# Reading mutations in a minibinder for a MarR family regulator

The target is a MarR family transcriptional regulator from Nocardia, possibly just one domain of it.

Target sequence: MAFTESEAKVLGALSNLDPTEALAVRQLCRATRLPETSIHRALLRLSRTGLAMGTLQGPARWRCTNRGRLAITRPVYREYAGTRP

Starting minibinder: SKESRKLIEKLAELAKKNGSKILLELLEEYINAPPEDKAIWAMFIIDYADYLLKENGVSISVFEFLKNFSPEEIDEFFSSLKKEIEKLLKSQ

Structure prediction before any mutation:
Amino acid sequence: MAFTESEAKVLGALSNLDPTEALAVRQLCRATRLPETSIHRALLRLSRTGLAMGTLQGPARWRCTNRGRLAITRPVYREYAGTRP
Amino acid sequence: SKESRKLIEKLAELAKKNGSKILLELLEEYINAPPEDKAIWAMFIIDYADYLLKENGVSISVFEFLKNFSPEEIDEFFSSLKKEIEKLLKSQ
């Protein structure tokens, strides 16, 4: 499964969070330096494939799934994952 | 409903005032989306609309307002909102 650059950046940012943490879309914009439309499209594709999920209980919050955490660990994506803040 | 209309007009005013095309673009994506994608586009719209209200000091929650709407009622609300934004943008 190959990610676009935007998808890899978004999934990477989410995978670096503690398991109980989630990010809003605007936080993802800041973390990835991507425009909001790119964040929306990346999240749609990641959600379709089960790699990220969102909840809408107040602001929407997005998190990485276990499948997403595994997917981003492939060596080709090392620049997006494995970085600890 | 009267309450839906008031909220639609407020959101459209704020979208025009901010000059942002994001809400209109999200509404277009929702309308054109296949059924399996509509829920996530709706989530993006509700989230952006609530952000827009909060940034402008309005204490209304679009999420709370819409959370019990049927899919058909949500479609009608978003279609009406899109039309109102387009109306305001064309009236210049």

Every structure and binding outcome here comes from computation, not from measurement.

## 1. Positions 43, 46 and 63

What happens when the binder's Met43 goes to Arg, Ile46 to Met and Phe63 to Ile? The variant is predicted to destabilize the complex severely, and no reliable binding arrangement emerges. In the starting design, our first reference, all three residues touch target Leu56, and Met43 also lies against target Gly54, Thr55, Ala60 and Trp62. This largely nonpolar patch may accommodate a charge poorly, though the mutations cannot be judged separately.

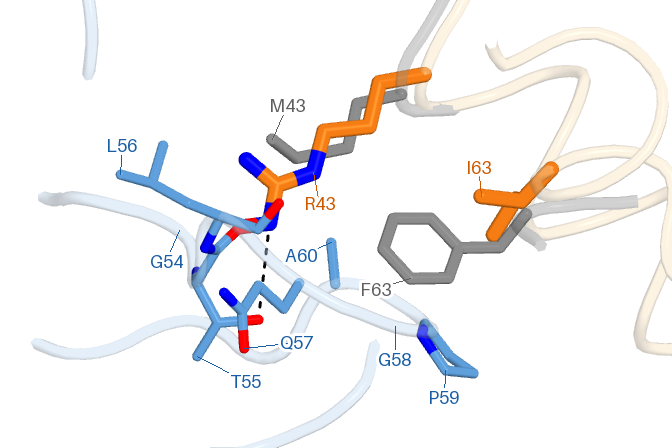
Met43 to Arg and Phe63 to Ile beside target Gly54 through Ala60, with old side chains gray, new ones orange and target residues blue. Only one of the repeated predictions is pictured each time, with dashes for its possible hydrogen bonds; only those that persist from model to model count as bonds in the text.

## 2. Positions 26 and 54

How does the binder fare with Leu26 to His and Lys54 to Gln? Strong destabilization is predicted, with no dependable docking. Leu26, on helix 2, rests against target His40, whereas Lys54 has no lasting contact. That makes the more polar histidine the likelier problem.

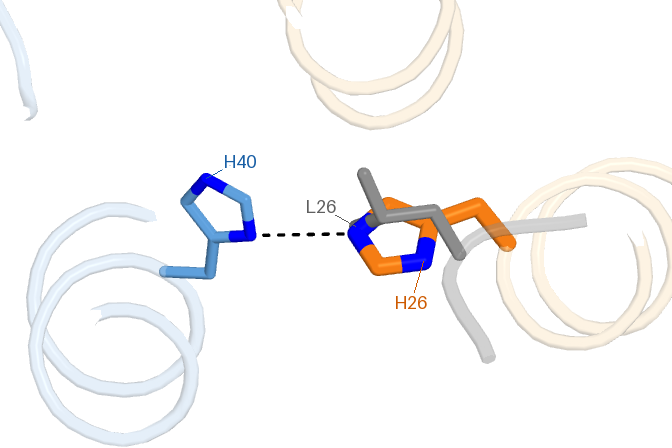
Leu26 to His beside target His40.

## 3. Positions 37 and 51

What follows from Asp37 to Met and Tyr51 to Gln, both on helix 3? The pair is predicted to destabilize the complex greatly, leaving its geometry uncertain. Asp37 touches target Leu44 and forms a salt bridge, a pairing of opposite charges, with target Arg48. Methionine cannot supply that charge. Tyr51 leans on target Arg26, so either mutation could matter.

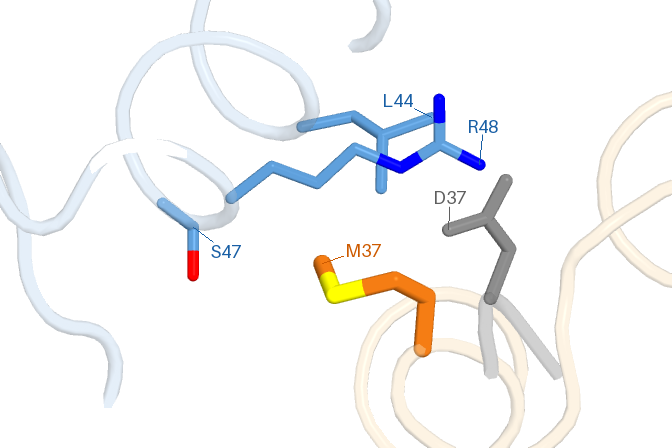
Asp37 to Met near target Leu44, Ser47 and Arg48.

## 4. Positions 41, 43 and 47

Consider Trp41 to Asn, Met43 to Trp and Asp47 to Leu: what is their combined effect? The complex is predicted to be far less stable, and the binder cannot be placed with confidence. In the reference, Trp41 covers target Leu44 and Asp47 hydrogen-bonds to the backbone of target Ala60. Asparagine offers little nonpolar surface, leucine's side chain cannot hydrogen-bond, and tryptophan may crowd the space Met43 fills.

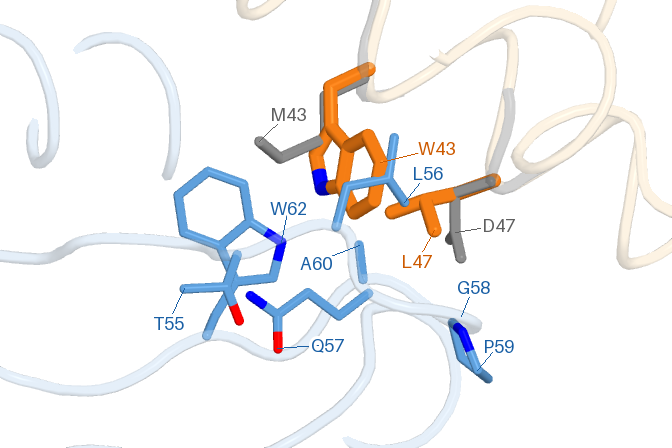
Met43 to Trp and Asp47 to Leu, overlaid on the reference pose, near target Thr55 through Ala60 and Trp62.

## 5. Positions 26, 37 and 47

Where do Leu26 to Ile, Asp37 to Ala and Asp47 to Arg lead? They are predicted to destabilize the complex sharply, with no trustworthy pose. Alanine cannot pair with target Arg48, arginine reverses the charge beside target Ala60, and isoleucine presents a different shape to target His40. Removing two acids may be costly against such an arginine-rich surface.

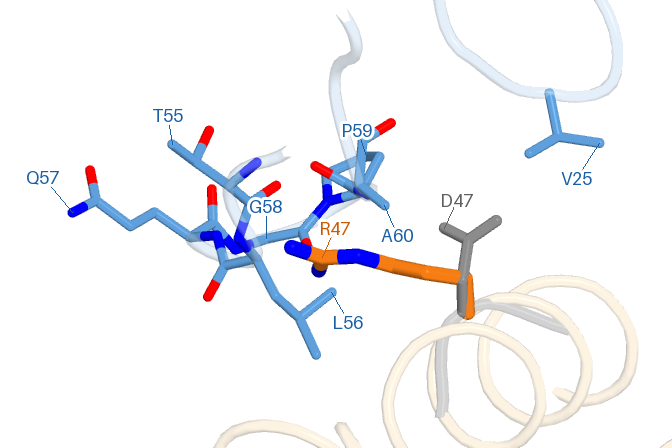
Asp47 to Arg, overlaid on the reference pose, near target Val25 and Thr55 through Ala60.

## 6. Positions 48 and 55

What do Tyr48 to Lys and Glu55 to Asp do? Together they are predicted to stabilize the complex, and this variant becomes the reference. Tyr48 only grazes target Glu36, but lysine forms a salt bridge with it. Glu55 has no persistent partner, while the shorter aspartate pairs with target Arg26. Both new pairings plausibly help, and the second suggests that placing a charge matters as much as having it.

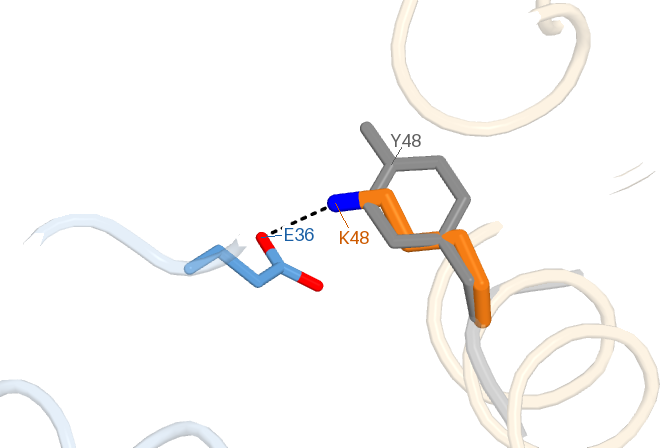
Tyr48 to Lys beside target Glu36.

## 7. Positions 26, 47 and 63

How do Leu26 to Phe, Asp47 to Glu and Phe63 to Trp compare with the new reference? The prediction is a heavily destabilized complex with no settled arrangement. Each mutation keeps the general chemistry but adds size, facing target His40, Ala60 and Leu56 respectively. At least one of these sites may lack room.

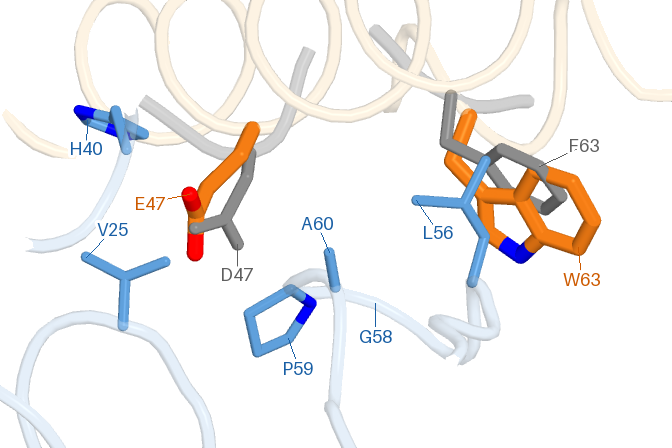
Asp47 to Glu and Phe63 to Trp near target Val25, His40, Leu56 and Gly58 through Ala60.

## 8. Positions 26 and 41

What if Leu26 goes to Trp and Trp41 to Thr? Again the complex is predicted to be greatly destabilized, with no credible docking. A bulky ring replaces the leucine against target His40, and a small polar side chain replaces the ring over target Leu44. Crowding at one site and a gap at the other are both possible.

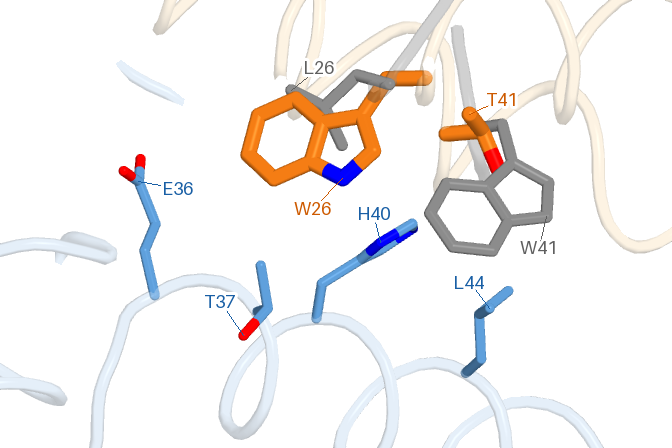
Leu26 to Trp and Trp41 to Thr near target Glu36, Thr37, His40 and Leu44.

## 9. Positions 42, 51 and 63

What comes of Ala42 to Ser, Tyr51 to Gln and Phe63 to Tyr? This set is predicted to stabilize the complex and is carried forward. Gln51 still leans on target Arg26, Tyr63 still meets target Leu56, and position 42 stays out of contact. Elsewhere, binder Ile40 regains a contact with target Trp62. These modest shifts do not single out a cause. Since glutamine is tolerated here, Asp37 to Met looks the likelier culprit in variant 3.

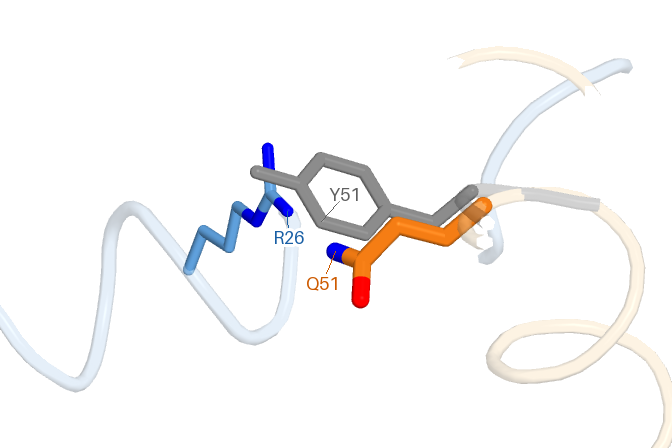
Tyr51 to Gln beside target Arg26.

## 10. Positions 51, 74 and 80

How does the complex respond to Gln51 to Asp, Ile74 to Lys and Ser80 to Ala? It is predicted to be stabilized, making this the reference. Asp51 stays against target Arg26 and adds a salt bridge, the most plausible cause because positions 74 and 80, on helix 5, do not engage the target.

Other contacts shift too. Binder Tyr63 now touches target Gly58 and hydrogen-bonds to its backbone, while binder Met43 and Ile46 leave target Leu56 and binder Ile40 leaves target Trp62.

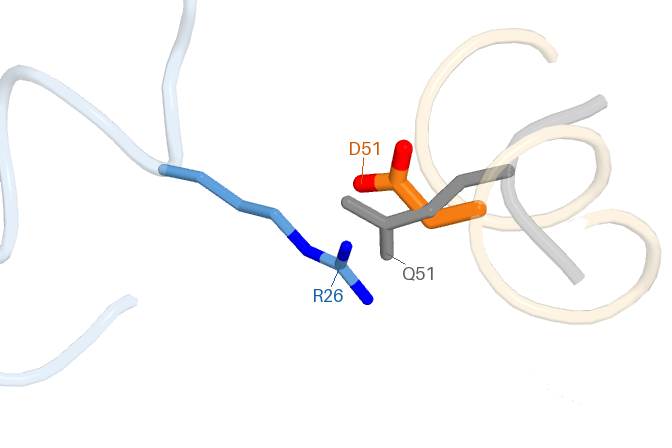
Gln51 to Asp beside target Arg26.

## 11. Positions 54 and 90

What is the effect of Lys54 to Glu and Lys90 to Ala? Predicted stability is essentially unchanged, so the reference stays. Neither position holds a contact before or after. Tolerance of a charge reversal at 54 also points toward Leu26 to His as the trouble in variant 2.

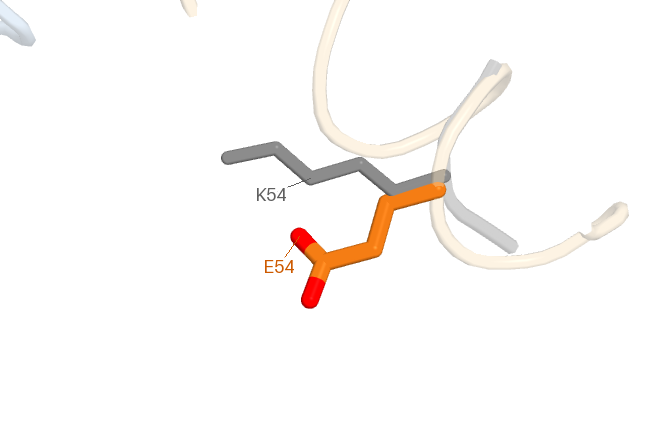
Lys54 to Glu, with no target residue close enough to draw.

## 12. Positions 26, 43 and 48

What results from Leu26 to His, Met43 to Leu and Lys48 to Arg? A large predicted destabilization follows, and the binding mode becomes unclear. Histidine opposite target His40 is already suspect. Branched leucine may also fit target Gly54 and Trp62 less well than flexible methionine, and arginine changes the shape of the charge facing target Glu36.

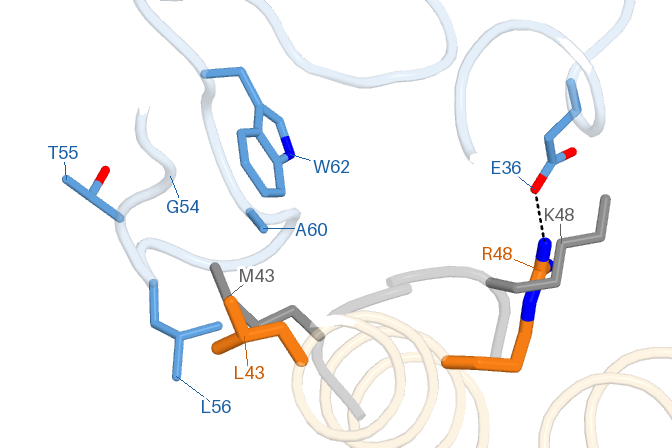
Met43 to Leu and Lys48 to Arg near target Glu36, Gly54 through Leu56, Ala60 and Trp62.

## 13. Positions 31 and 65

What about Ile31 to Glu and Phe65 to Lys? The variant is predicted to stabilize the complex and takes over as the reference. Neither position, on helices 2 and 4, contacts the target steadily in either form, although binder Met43 recovers its contact with target Ala60. Replacing these nonpolar side chains may affect the binder's own structure, but the contacts do not really explain the gain.

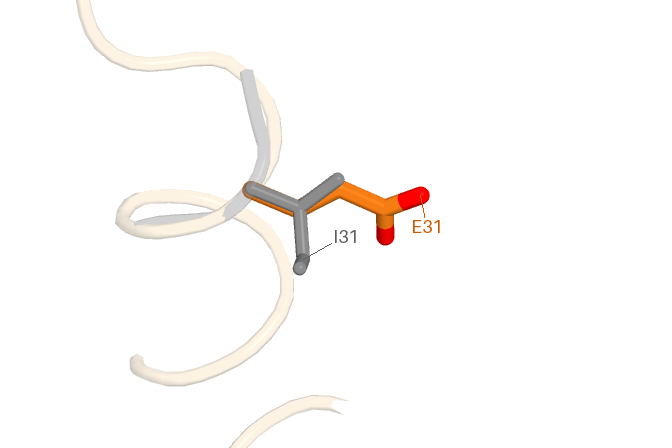
Ile31 to Glu, with no target residue close enough to draw.

## 14. Positions 37, 44 and 63

How do Asp37 to Asn, Phe44 to Leu and Tyr63 to Phe play out? They are predicted to destabilize the complex and are not kept. Asn37 still touches target Leu44, but offers target Arg48 a hydrogen bond in place of the salt bridge. Phe44 sits among target Val25, His40, Leu43 and Trp62, whereas leucine reaches only His40 and Trp62. Phe63 lies against target Gln57 and Gly58 without the backbone hydrogen bond. Each mutation gives something up, so all may contribute.

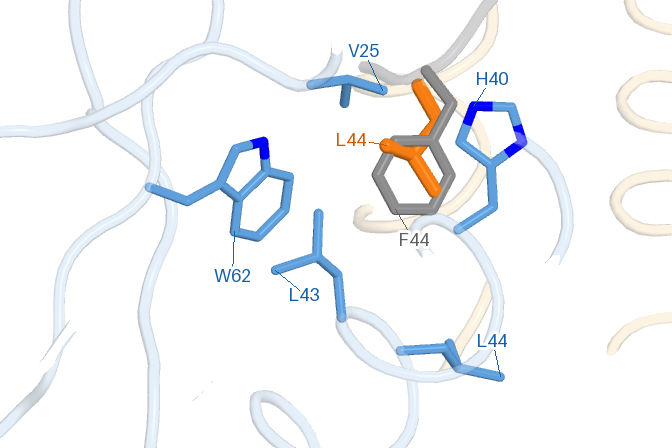
Phe44 to Leu among target Val25, His40, Leu43, Leu44 and Trp62.

## 15. Positions 26, 29 and 44

What happens with Leu26 to Phe, Glu29 to Asp and Phe44 to Tyr? The complex is predicted to be severely destabilized, and no convincing pose remains. Aspartate may fall short of target Arg41, the salt-bridge partner of Glu29. Tyrosine brings a hydroxyl into the mostly nonpolar pocket around Phe44, and phenylalanine again adds bulk opposite target His40.

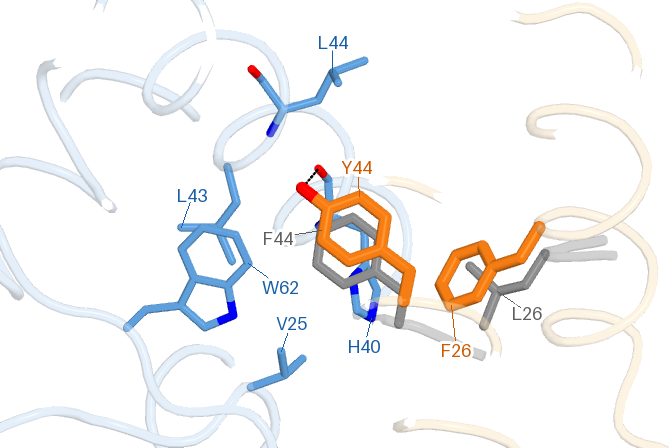
Phe44 to Tyr and Leu26 to Phe near target Val25, His40, Leu43, Leu44 and Trp62.

## 16. Positions 51, 63 and 88

Where do Asp51 to Tyr, Tyr63 to Glu and Leu88 to Phe leave the design? They are predicted to destabilize the complex greatly. Tyr51 touches target Arg26 but cannot form the salt bridge, and binder Asp55 loses its bridge to that arginine too. Glu63 keeps the hydrogen bond to target Gly58 and rests against target Leu56, while position 88 stays out of contact.

Binder Phe44 also loses target Val25. Binder Met43 and Ile46 return to target Leu56, and binder Asp47 hydrogen-bonds to target Ala60 again, but these contacts apparently do not compensate.

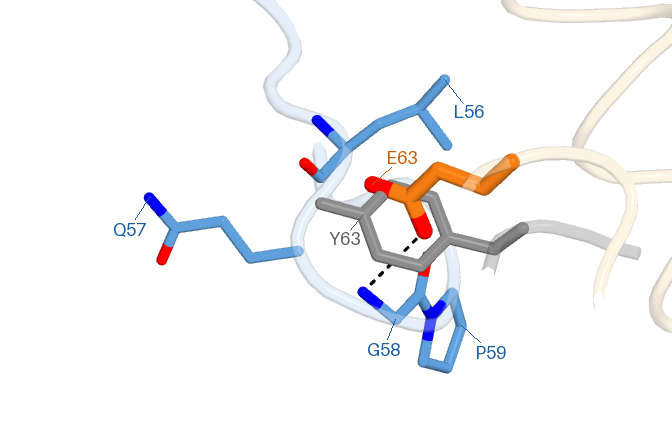
Tyr63 to Glu near target Leu56 through Pro59.

## 17. Positions 22, 41 and 48

What do Ile22 to Leu, Trp41 to Leu and Lys48 to Arg bring? A steep drop in complex stability is predicted. Leu22 keeps isoleucine's contact with target Glu36 and adds target His40, but Leu41 loses hold of target Leu44. Arg48 still pairs with target Glu36, yet sits close to target Arg26, where like charges probably repel.

Binder Glu29 loses its salt bridge to target Arg41, and binder Phe44 leaves target Val25. Binder Tyr63 gives up its hydrogen bond and touches target Leu56, while binder Asp47 meets target Pro59. Conservative-looking mutations can thus shift contacts across an interface.

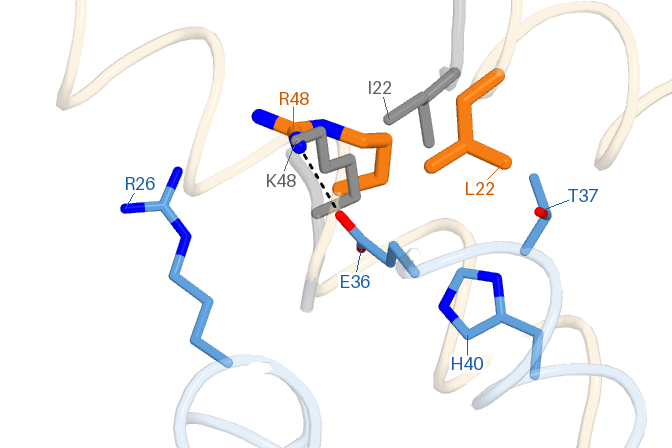
Ile22 to Leu and Lys48 to Arg near target Arg26, Glu36, Thr37 and His40.

## 18. Positions 22 and 63

How does the variant with Ile22 to Trp and Tyr63 to Arg fare? It is predicted to destabilize the complex markedly, and its docking is unreliable. Tryptophan may be too large beside target Glu36, and arginine may not reproduce the way tyrosine both covers and hydrogen-bonds to target Gly58.

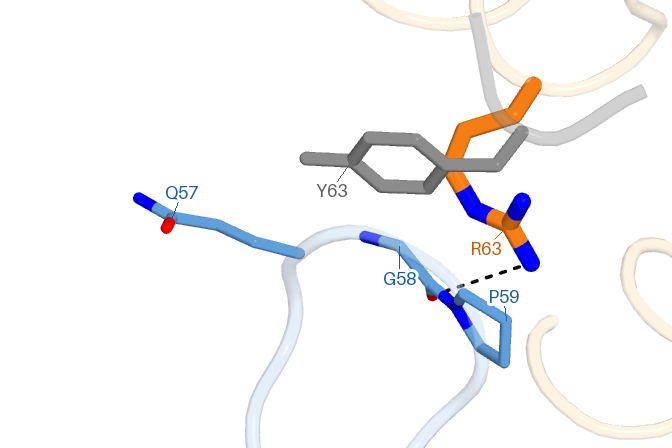
Tyr63 to Arg near target Gln57, Gly58 and Pro59.

## 19. Positions 44, 48 and 55

What follows from Phe44 to Asp, Lys48 to Arg and Asp55 to Pro? Severe destabilization is predicted, with no well-defined complex. Aspartate puts a charge where an aromatic ring fills the pocket by target Leu43 and Trp62. Proline cannot pair with target Arg26 and may distort helix 3, while Arg48 could again approach that arginine.

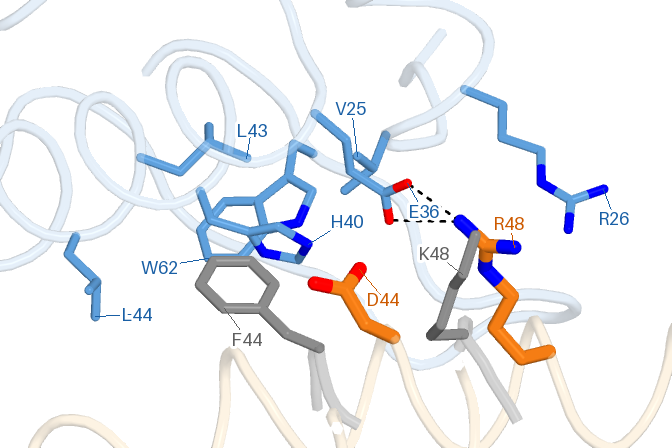
Phe44 to Asp and Lys48 to Arg near target Val25, Arg26, Glu36, His40, Leu43, Leu44 and Trp62.

## The resulting design

Variant 13 is the best overall, with a confidently modelled interface and a complex predicted to be far more stable than the starting one. It carries Ile31 to Glu, Ala42 to Ser, Tyr48 to Lys, Tyr51 to Asp, Glu55 to Asp, Phe63 to Tyr, Phe65 to Lys, Ile74 to Lys and Ser80 to Ala.

Final sequence: SKESRKLIEKLAELAKKNGSKILLELLEEYENAPPEDKAIWSMFIIDKADDLLKDNGVSISVYEKLKNFSPEEKDEFFSALKKEIEKLLKSQ

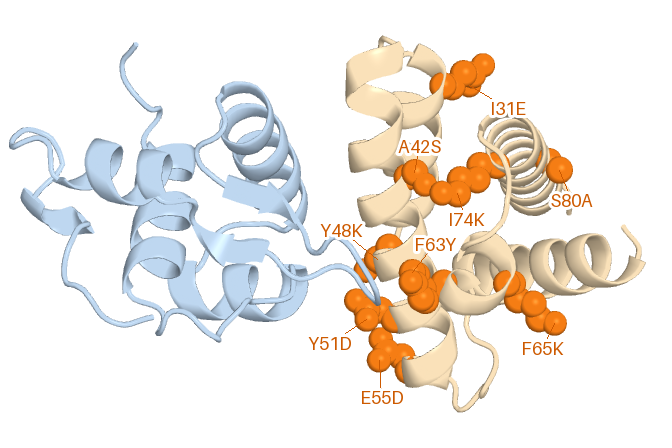
The whole final complex, with the target pale blue, the binder pale orange and side chains that differ from the start as orange spheres.

## What this target wants

The predictions favor a closely fitted nonpolar center. Binder Phe44 fills the pocket of target Val25, His40, Leu43 and Trp62, and flexible Met43 lies against target Gly54, Ala60 and Trp62. Binder Ile40 and Trp41 cover target Leu44, while the aliphatic Leu26 and Ile22 meet target His40 and Glu36.

Around that center, they favor complementary charges: binder Asp51 and Asp55 for target Arg26, Glu29 for target Arg41, Asp37 for target Arg48, and Lys48 for target Glu36. At binder position 63, tyrosine supplies both a ring and a hydrogen bond for target Gly58.

They disfavor replacing binder Leu26, Met43, Phe44 or Asp47, shrinking Trp41, removing the paired acids, and putting arginine at 48. Since every variant combines mutations, these preferences are inferences about sets of changes, and none of the individual substitutions is tested alone.